# Mutating a minibinder against a DUF6869 protein

The surface covered by the binder was made of several short helical stretches and two flanking loops, mixing exposed aromatic side chains with small and charged ones. It belonged to a DUF6869 domain-containing protein from Pseudomonadota.

Target sequence: MTEQDFHAWATAYIEAQSQADHINEKHPMWWPIGKFFDLQREHPEDCWRAILAVLDLQPSEKVLGMLAAGPLEDLIEDHGEQFIERIEIEARRRSDFRSLLRGVWKSSTLEIWARVERACEAAT

Starting binder: MSESEREERRRRLQVVAYVMARLKELIRAELDLFSDEDREQIRAFLKELREEMEKDLDSVEDFEAFREFYEEKVRQFLRRLREENEQ

Modelled complex:
Amino acid sequence: MTEQDFHAWATAYIEAQSQADHINEKHPMWWPIGKFFDLQREHPEDCWRAILAVLDLQPSEKVLGMLAAGPLEDLIEDHGEQFIERIEIEARRRSDFRSLLRGVWKSSTLEIWARVERACEAAT
Amino acid sequence: MSESEREERRRRLQVVAYVMARLKELIRAELDLFSDEDREQIRAFLKELREEMEKDLDSVEDFEAFREFYEEKVRQFLRRLREENEQ
Repeated sequence: MTEQDFHAWATAYIEAQSQADHINEKHPMWWPIGKFFDLQREHPEDCWRAILAVLDLQPSEKVLGMLAAGPLEDLIEDHGEQFIERIEIEARRRSDFRSLLRGVWKSSTLEIWARVERACEAAT
Repeated sequence: MSESEREERRRRLQVVAYVMARLKELIRAELDLFSDEDREQIRAFLKELREEMEKDLDSVEDFEAFREFYEEKVRQFLRRLREENEQ
């Protein structure tokens, strides 16, 4: 996927999650939501890039909550060792990423979760 | 398993993942009311719900009914947990 592909996807995802109370798997705007879960399982590097692309568009708190509890948490649960260092780096650099990360539920191994928890607590 | 059956299962698993995220967001609104011990119980409950959903994939056919059923389960669980804390 190109940077333009990630941007288009992130834009569609935000629109879809803004309609969350009325969207289901048969809705025309379901595809960016469903694709996130497919990518998390099959292409975790693309999932990571998509999460950052959504965050870069500065979506509402509602959208950020779904992004955190859904794709980001699942990425940490299934691929935590692969991404934990990047999570720590982004949390140090970006207050918006720290806020997003605070929306993630306790998951993964005890070791990975302890590192996620510390990353959320970074003093700024 | 045919391509059609594989695609159907994929869509149902997408629905499970989406509904799980919605359940977590329902709980987040009240997390401040719960101790760390309570939060461990909530995590265990969510894990049980995920397992139940995955056994119930055929019922995903009626998305709105599926979503409302599990949201109500969460509301009932949180109500019971709050009542225990007030005692």

The binder, 87 residues long, laid its first helix across this surface, with helices 2 and 3 reaching the loops. Each candidate was made from the current lead, initially the starting design, and compared with it. All structures and outcomes were computed, and none was checked by experiment.

## E25T+I27W+R28H

Binder E25 lay against target G65, M66 and A69, I27 touched target W105, and R28 hydrogen-bonded to the target's G103 backbone. The candidate was predicted to bind worse. T25 lost A69, W27 only grazed W105, and H28 lost the hydrogen bond, any of which may have mattered.

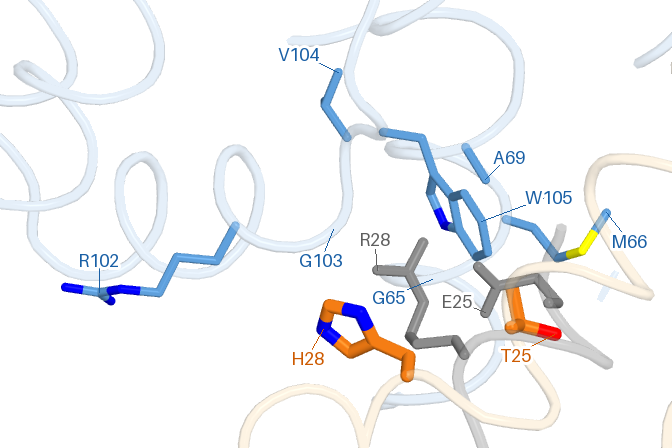
E25T and R28H near target M66, A69 and G103, with old side chains gray, new ones orange and target residues blue. Dashes in these pictures mark polar contacts in a single prediction; only those that persist from model to model count as bonds in the text.

## Q14R+L46S

Binder Q14 hydrogen-bonded to target W30, G34 and D38, while L46 rested on target W105. Predicted binding was greatly reduced, and the model could not place the binder reliably. Arginine may have been too long, or serine too small and polar to cover a tryptophan.

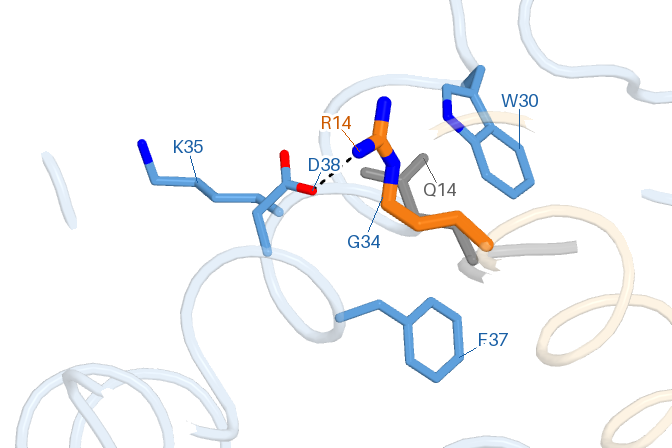
Q14R near target W30, G34 and D38.

## R22M+K24V

Binder R22 and K24 formed salt bridges with target D21 and E73, respectively. By the model, the candidate was far less likely to bind, and its position was uncertain. Both charges were gone, and valine probably lacked lysine's reach toward target W105.

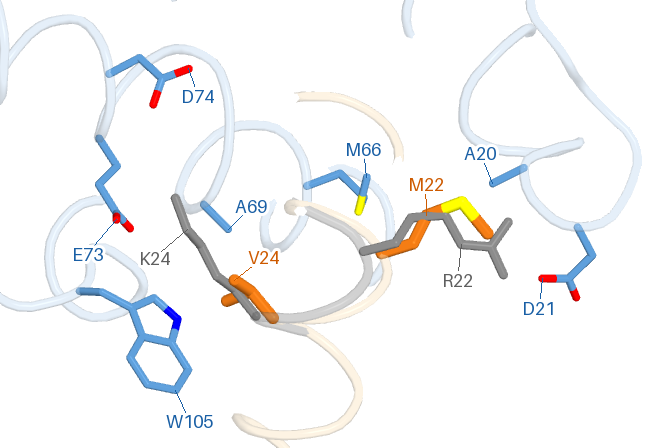
R22M and K24V, overlaid on the earlier pose, near target D21, E73 and W105.

## V15W+K24W

Binder V15 touched target E25, and K24 lay along target A69, E73 and W105. This pair was predicted to bind much worse, with no dependable arrangement. Two bulky rings may have crowded the interface, and tryptophan could not replace lysine's charge.

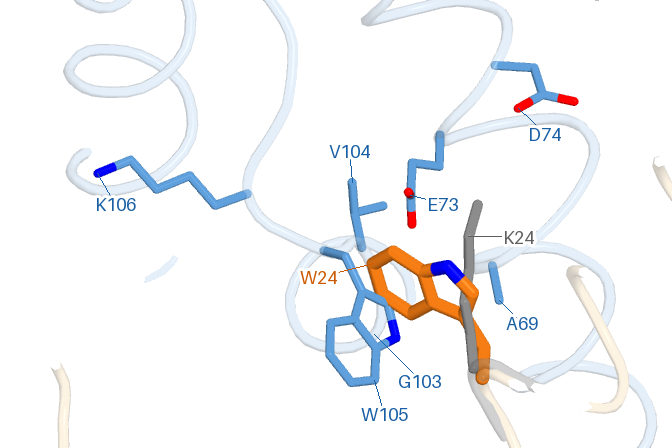
K24W, overlaid on the earlier pose, near target A69, E73 and W105.

## K24L+E25L

Binder K24 paired with target E73, and binder E25 covered target G65, M66 and A69. Predicted binding was reduced. The leucines kept some packing, but L24 lost E73 and L25 lost A69, suggesting that added hydrophobicity did not make up for charge and reach.

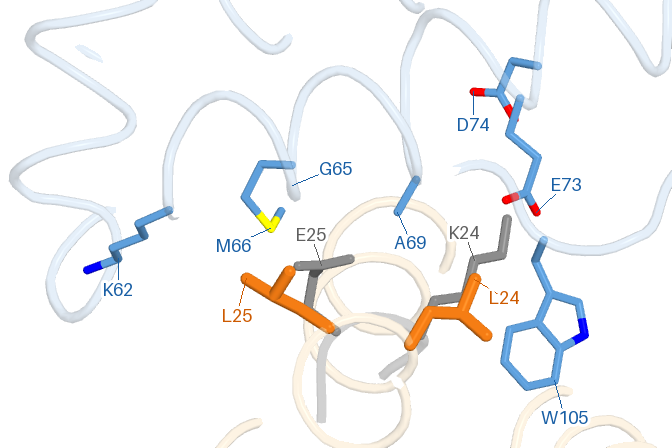
K24L and E25L near target M66, A69 and E73.

## V15L+F63I

Binder V15 and F63 met the same target loop, at E25 and N24. The model judged the candidate less likely to bind. I63 still touched N24, while L15 merely brushed target E25 and W30, perhaps a looser fit.

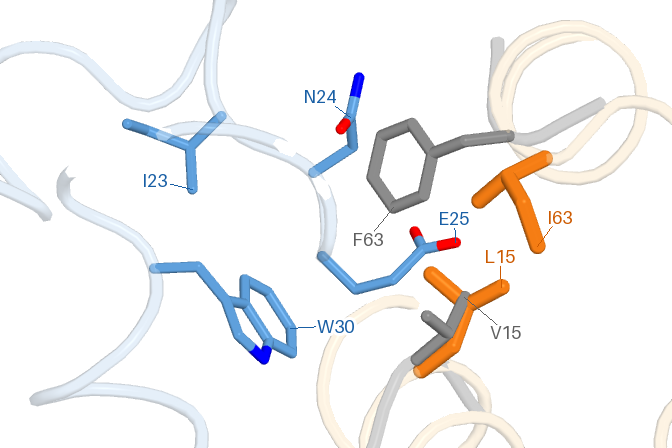
V15L and F63I near target N24, E25 and W30.

## E25G+R28K

Binder E25 sat against target G65, M66 and A69, and R28 bonded to the target's G103 backbone. The candidate was predicted to bind worse. K28 preserved that bond, but G25 made no lasting contact. Glycine, which offers no side chain and tends to destabilize helices, was the likelier cause.

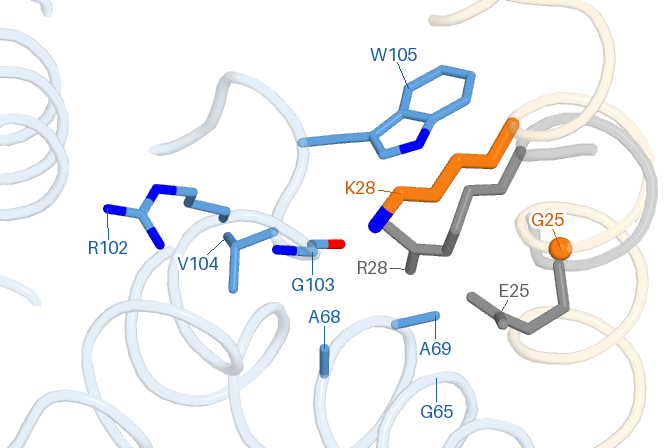
E25G and R28K near target G65, A69 and G103.

## A21L+R28Q

Binder A21 nestled against target M66 and A69, with R28 at target G103. Predicted binding fell. L21 kept both partners, but binder Y18 and R22 lost M66, as though leucine had pushed them away. Q28 also let go of G103.

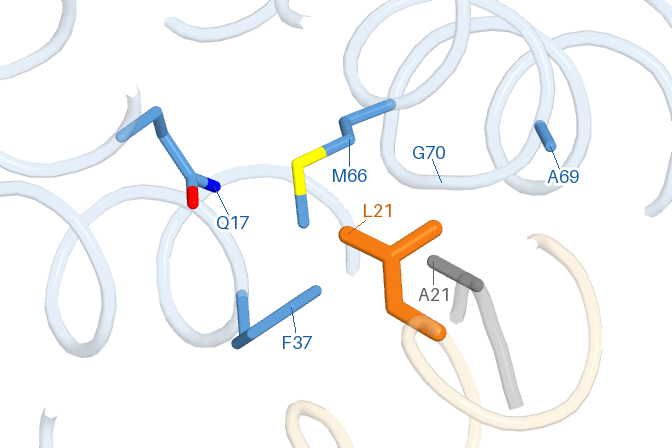
A21L near target M66, A69 and G70.

## A21T+R22N

Binder A21 touched target M66 and A69, while R22 engaged target A20, D21 and M66. The candidate was predicted to bind better and became the current lead. T21 additionally reached target G70, N22 settled against target H22, and binder Y18 moved its hydrogen bond to the target's I23 backbone. A snugger fit may have outweighed the lost salt bridge.

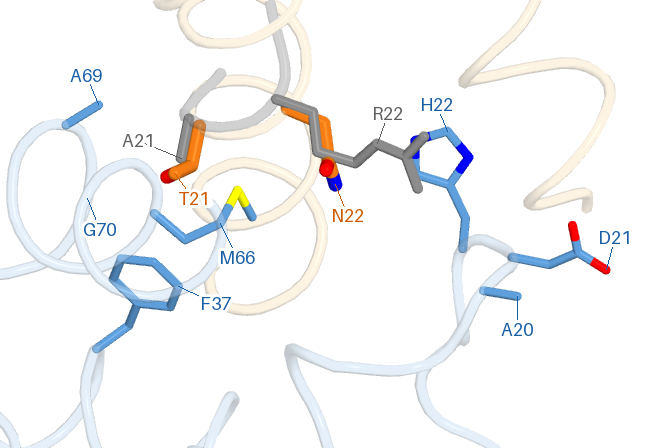
A21T and R22N near target H22, M66, A69 and G70.

## V15S+Y18Q+L46M

Binder V15 touched target E25 and W30, Y18 lay among target I23, W30, I33 and M66, and L46 met target W105. Predicted binding was essentially unchanged, so the lead stayed. S15 hydrogen-bonded to target E25, and Q18 to target Q17, but M46 left W105. Gains and losses may have cancelled.

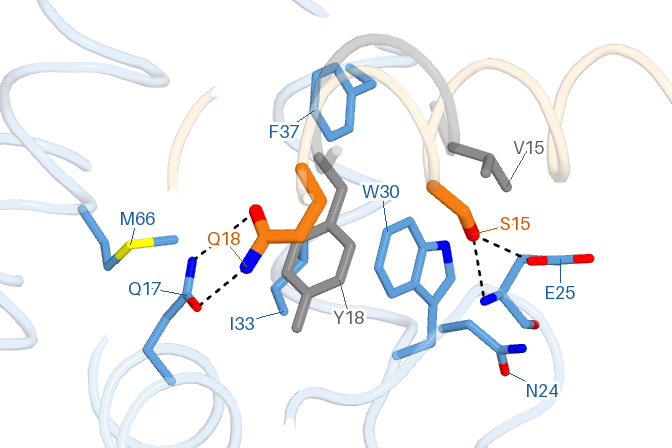
V15S and Y18Q near target Q17, E25, W30 and I33.

## Y18W+E71L

Binder Y18 hydrogen-bonded to the target's I23 backbone, while E71 only skimmed target H22. Predicted binding dropped sharply. W18 spread onto target Q17 and F37 but lost the hydrogen bond, and L71 held no contact. Broader packing may not have compensated for the missing polar link.

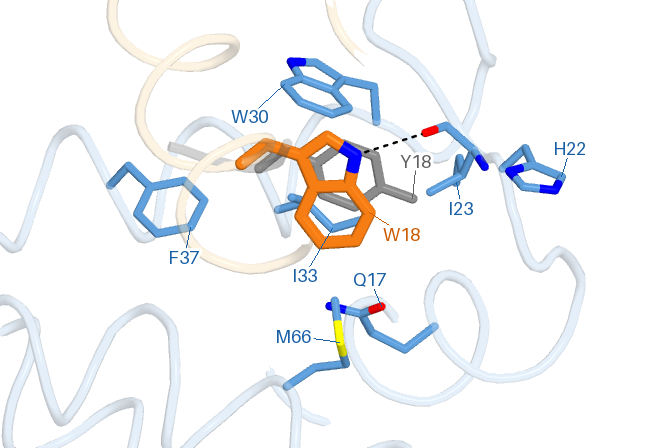
Y18W near target Q17, I23, W30 and F37.

## V15Q+L31V

Binder V15 rested on target E25 and W30, and L31 on target W105. By the model, binding became less likely. Q15 added target N24 but formed no hydrogen bond, and V31 lost W105, probably because valine was too short.

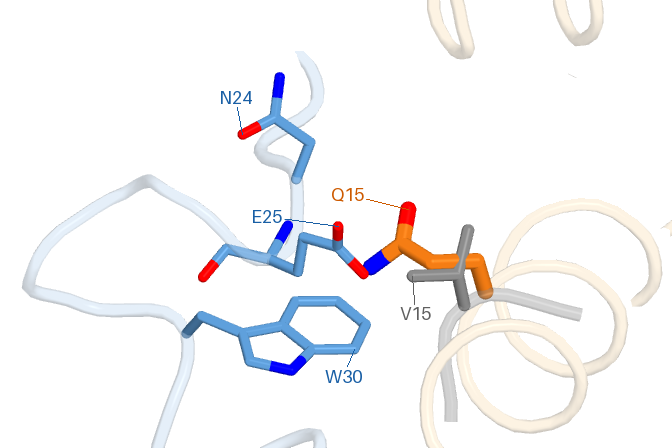
V15Q near target N24, E25 and W30.

## Y18F+E25A+R67H

Binder Y18 bonded to the target's I23 backbone, binder E25 touched target G65 and M66, and R67 leaned on target H22. The candidate was predicted to bind far worse. F18, lacking a hydroxyl, lost I23, A25 hardly reached M66, and H67 left H22. These losses plausibly added up.

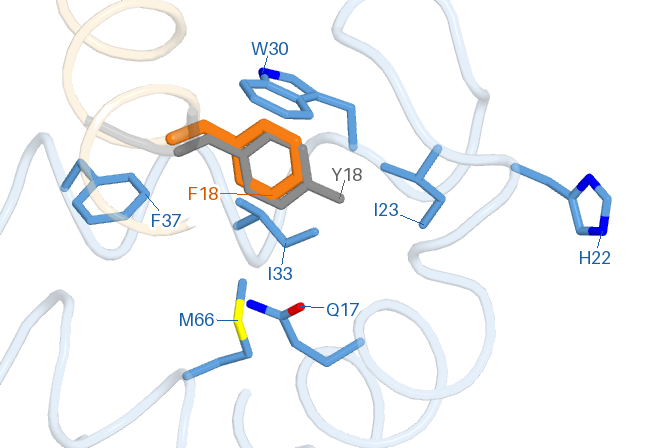
Y18F near target I23, W30, I33 and F37.

## V15S+Y18Q+R28T

Binder V15 touched target E25 and W30, Y18 bonded to target I23, and R28 to target G103. Predicted binding was improved, making this the current lead. S15 and Q18 again hydrogen-bonded to target E25 and Q17, and T28 bonded to target W105. The earlier candidate with V15S+Y18Q had carried L46M instead, so the difference could reflect gaining T28, keeping L46, or both.

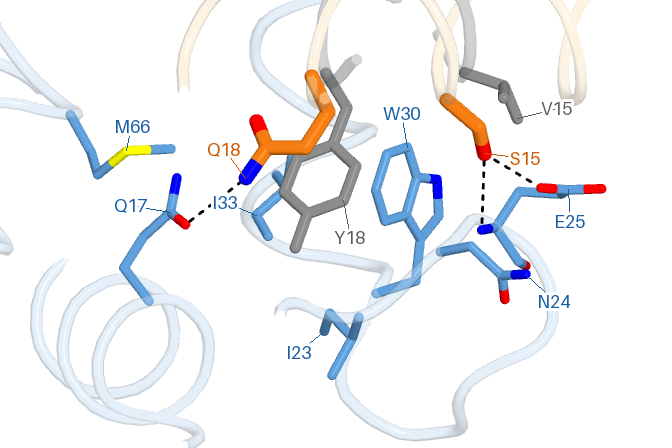
V15S and Y18Q near target Q17, I23, E25 and W30.

## R12K+S59G

Binder R12 grazed target E25, and S59, in a binder loop, had no persistent target contact. The model rated the candidate more likely to bind, and it took the lead. K12 still only grazed E25 and G59 stayed clear, so the contacts did not explain the gain.

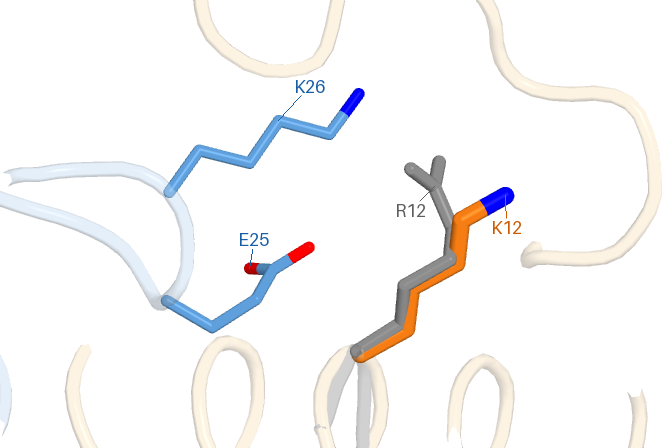
R12K near target E25 and K26.

## N22S+I42L

Binder N22 hydrogen-bonded to target H22 and touched target M66, while I42 rested on target W105. Predicted binding was much reduced, with no trustworthy placement, and the lead was retained. Serine may have fallen short of H22, or leucine's different branching may have fitted W105 poorly.

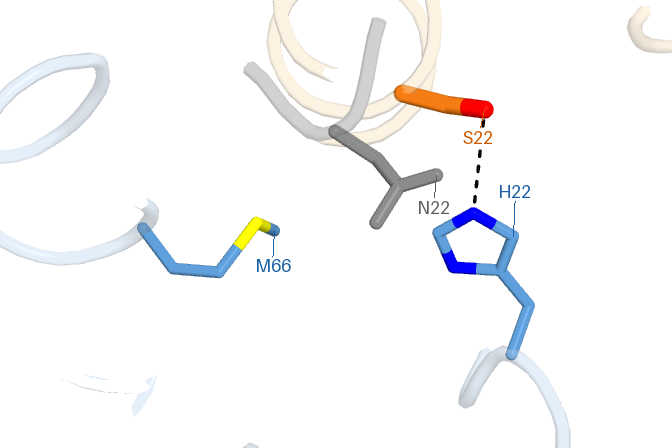
N22S near target H22 and M66.

## The resulting design and the target's preferences

The best design carried R12K+V15S+Y18Q+A21T+R22N+R28T+S59G. It was predicted to bind far better than the start, with a confidently modelled interface.

Final binder: MSESEREERRRKLQSVAQVMTNLKELITAELDLFSDEDREQIRAFLKELREEMEKDLDGVEDFEAFREFYEEKVRQFLRRLREENEQ

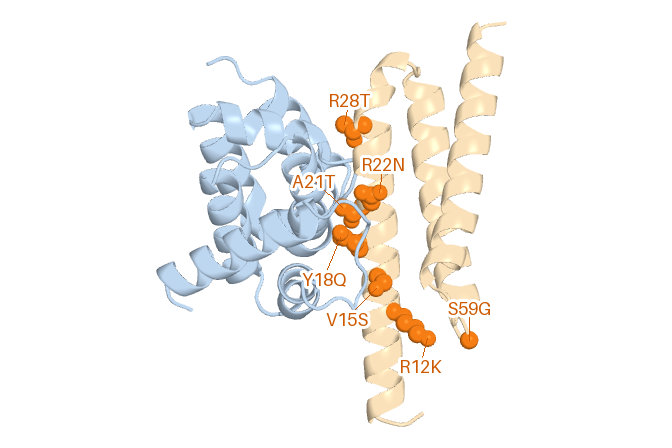
The final complex, with the target pale blue, the binder pale orange and mutated side chains as orange spheres.

Because mutations always came in groups, each positional preference was an inference. Around target W105, the predictions favored aliphatic side chains at binder I27, L31, I42 and L46, with T28 supplying a hydrogen bond. In the middle, they favored compact T21 against target M66, A69 and G70, positively charged K24 opposite target E73, and the long side chain of binder E25 along target G65 and M66.

Toward the other end, the predictions favored hydrogen-bonding side chains: binder Q14 for target D38, S15 for target E25, Q18 for target Q17 and N22 for target H22. Binder R10 and R11 also paired with target D38, and binder E40 with target K106, though these three were never mutated.

The predictions argued against large side chains at binder positions 15 and 21, rings without a hydroxyl at 18, removing the charge at 24, shortening 25, and thinning the aliphatic cover on target W105.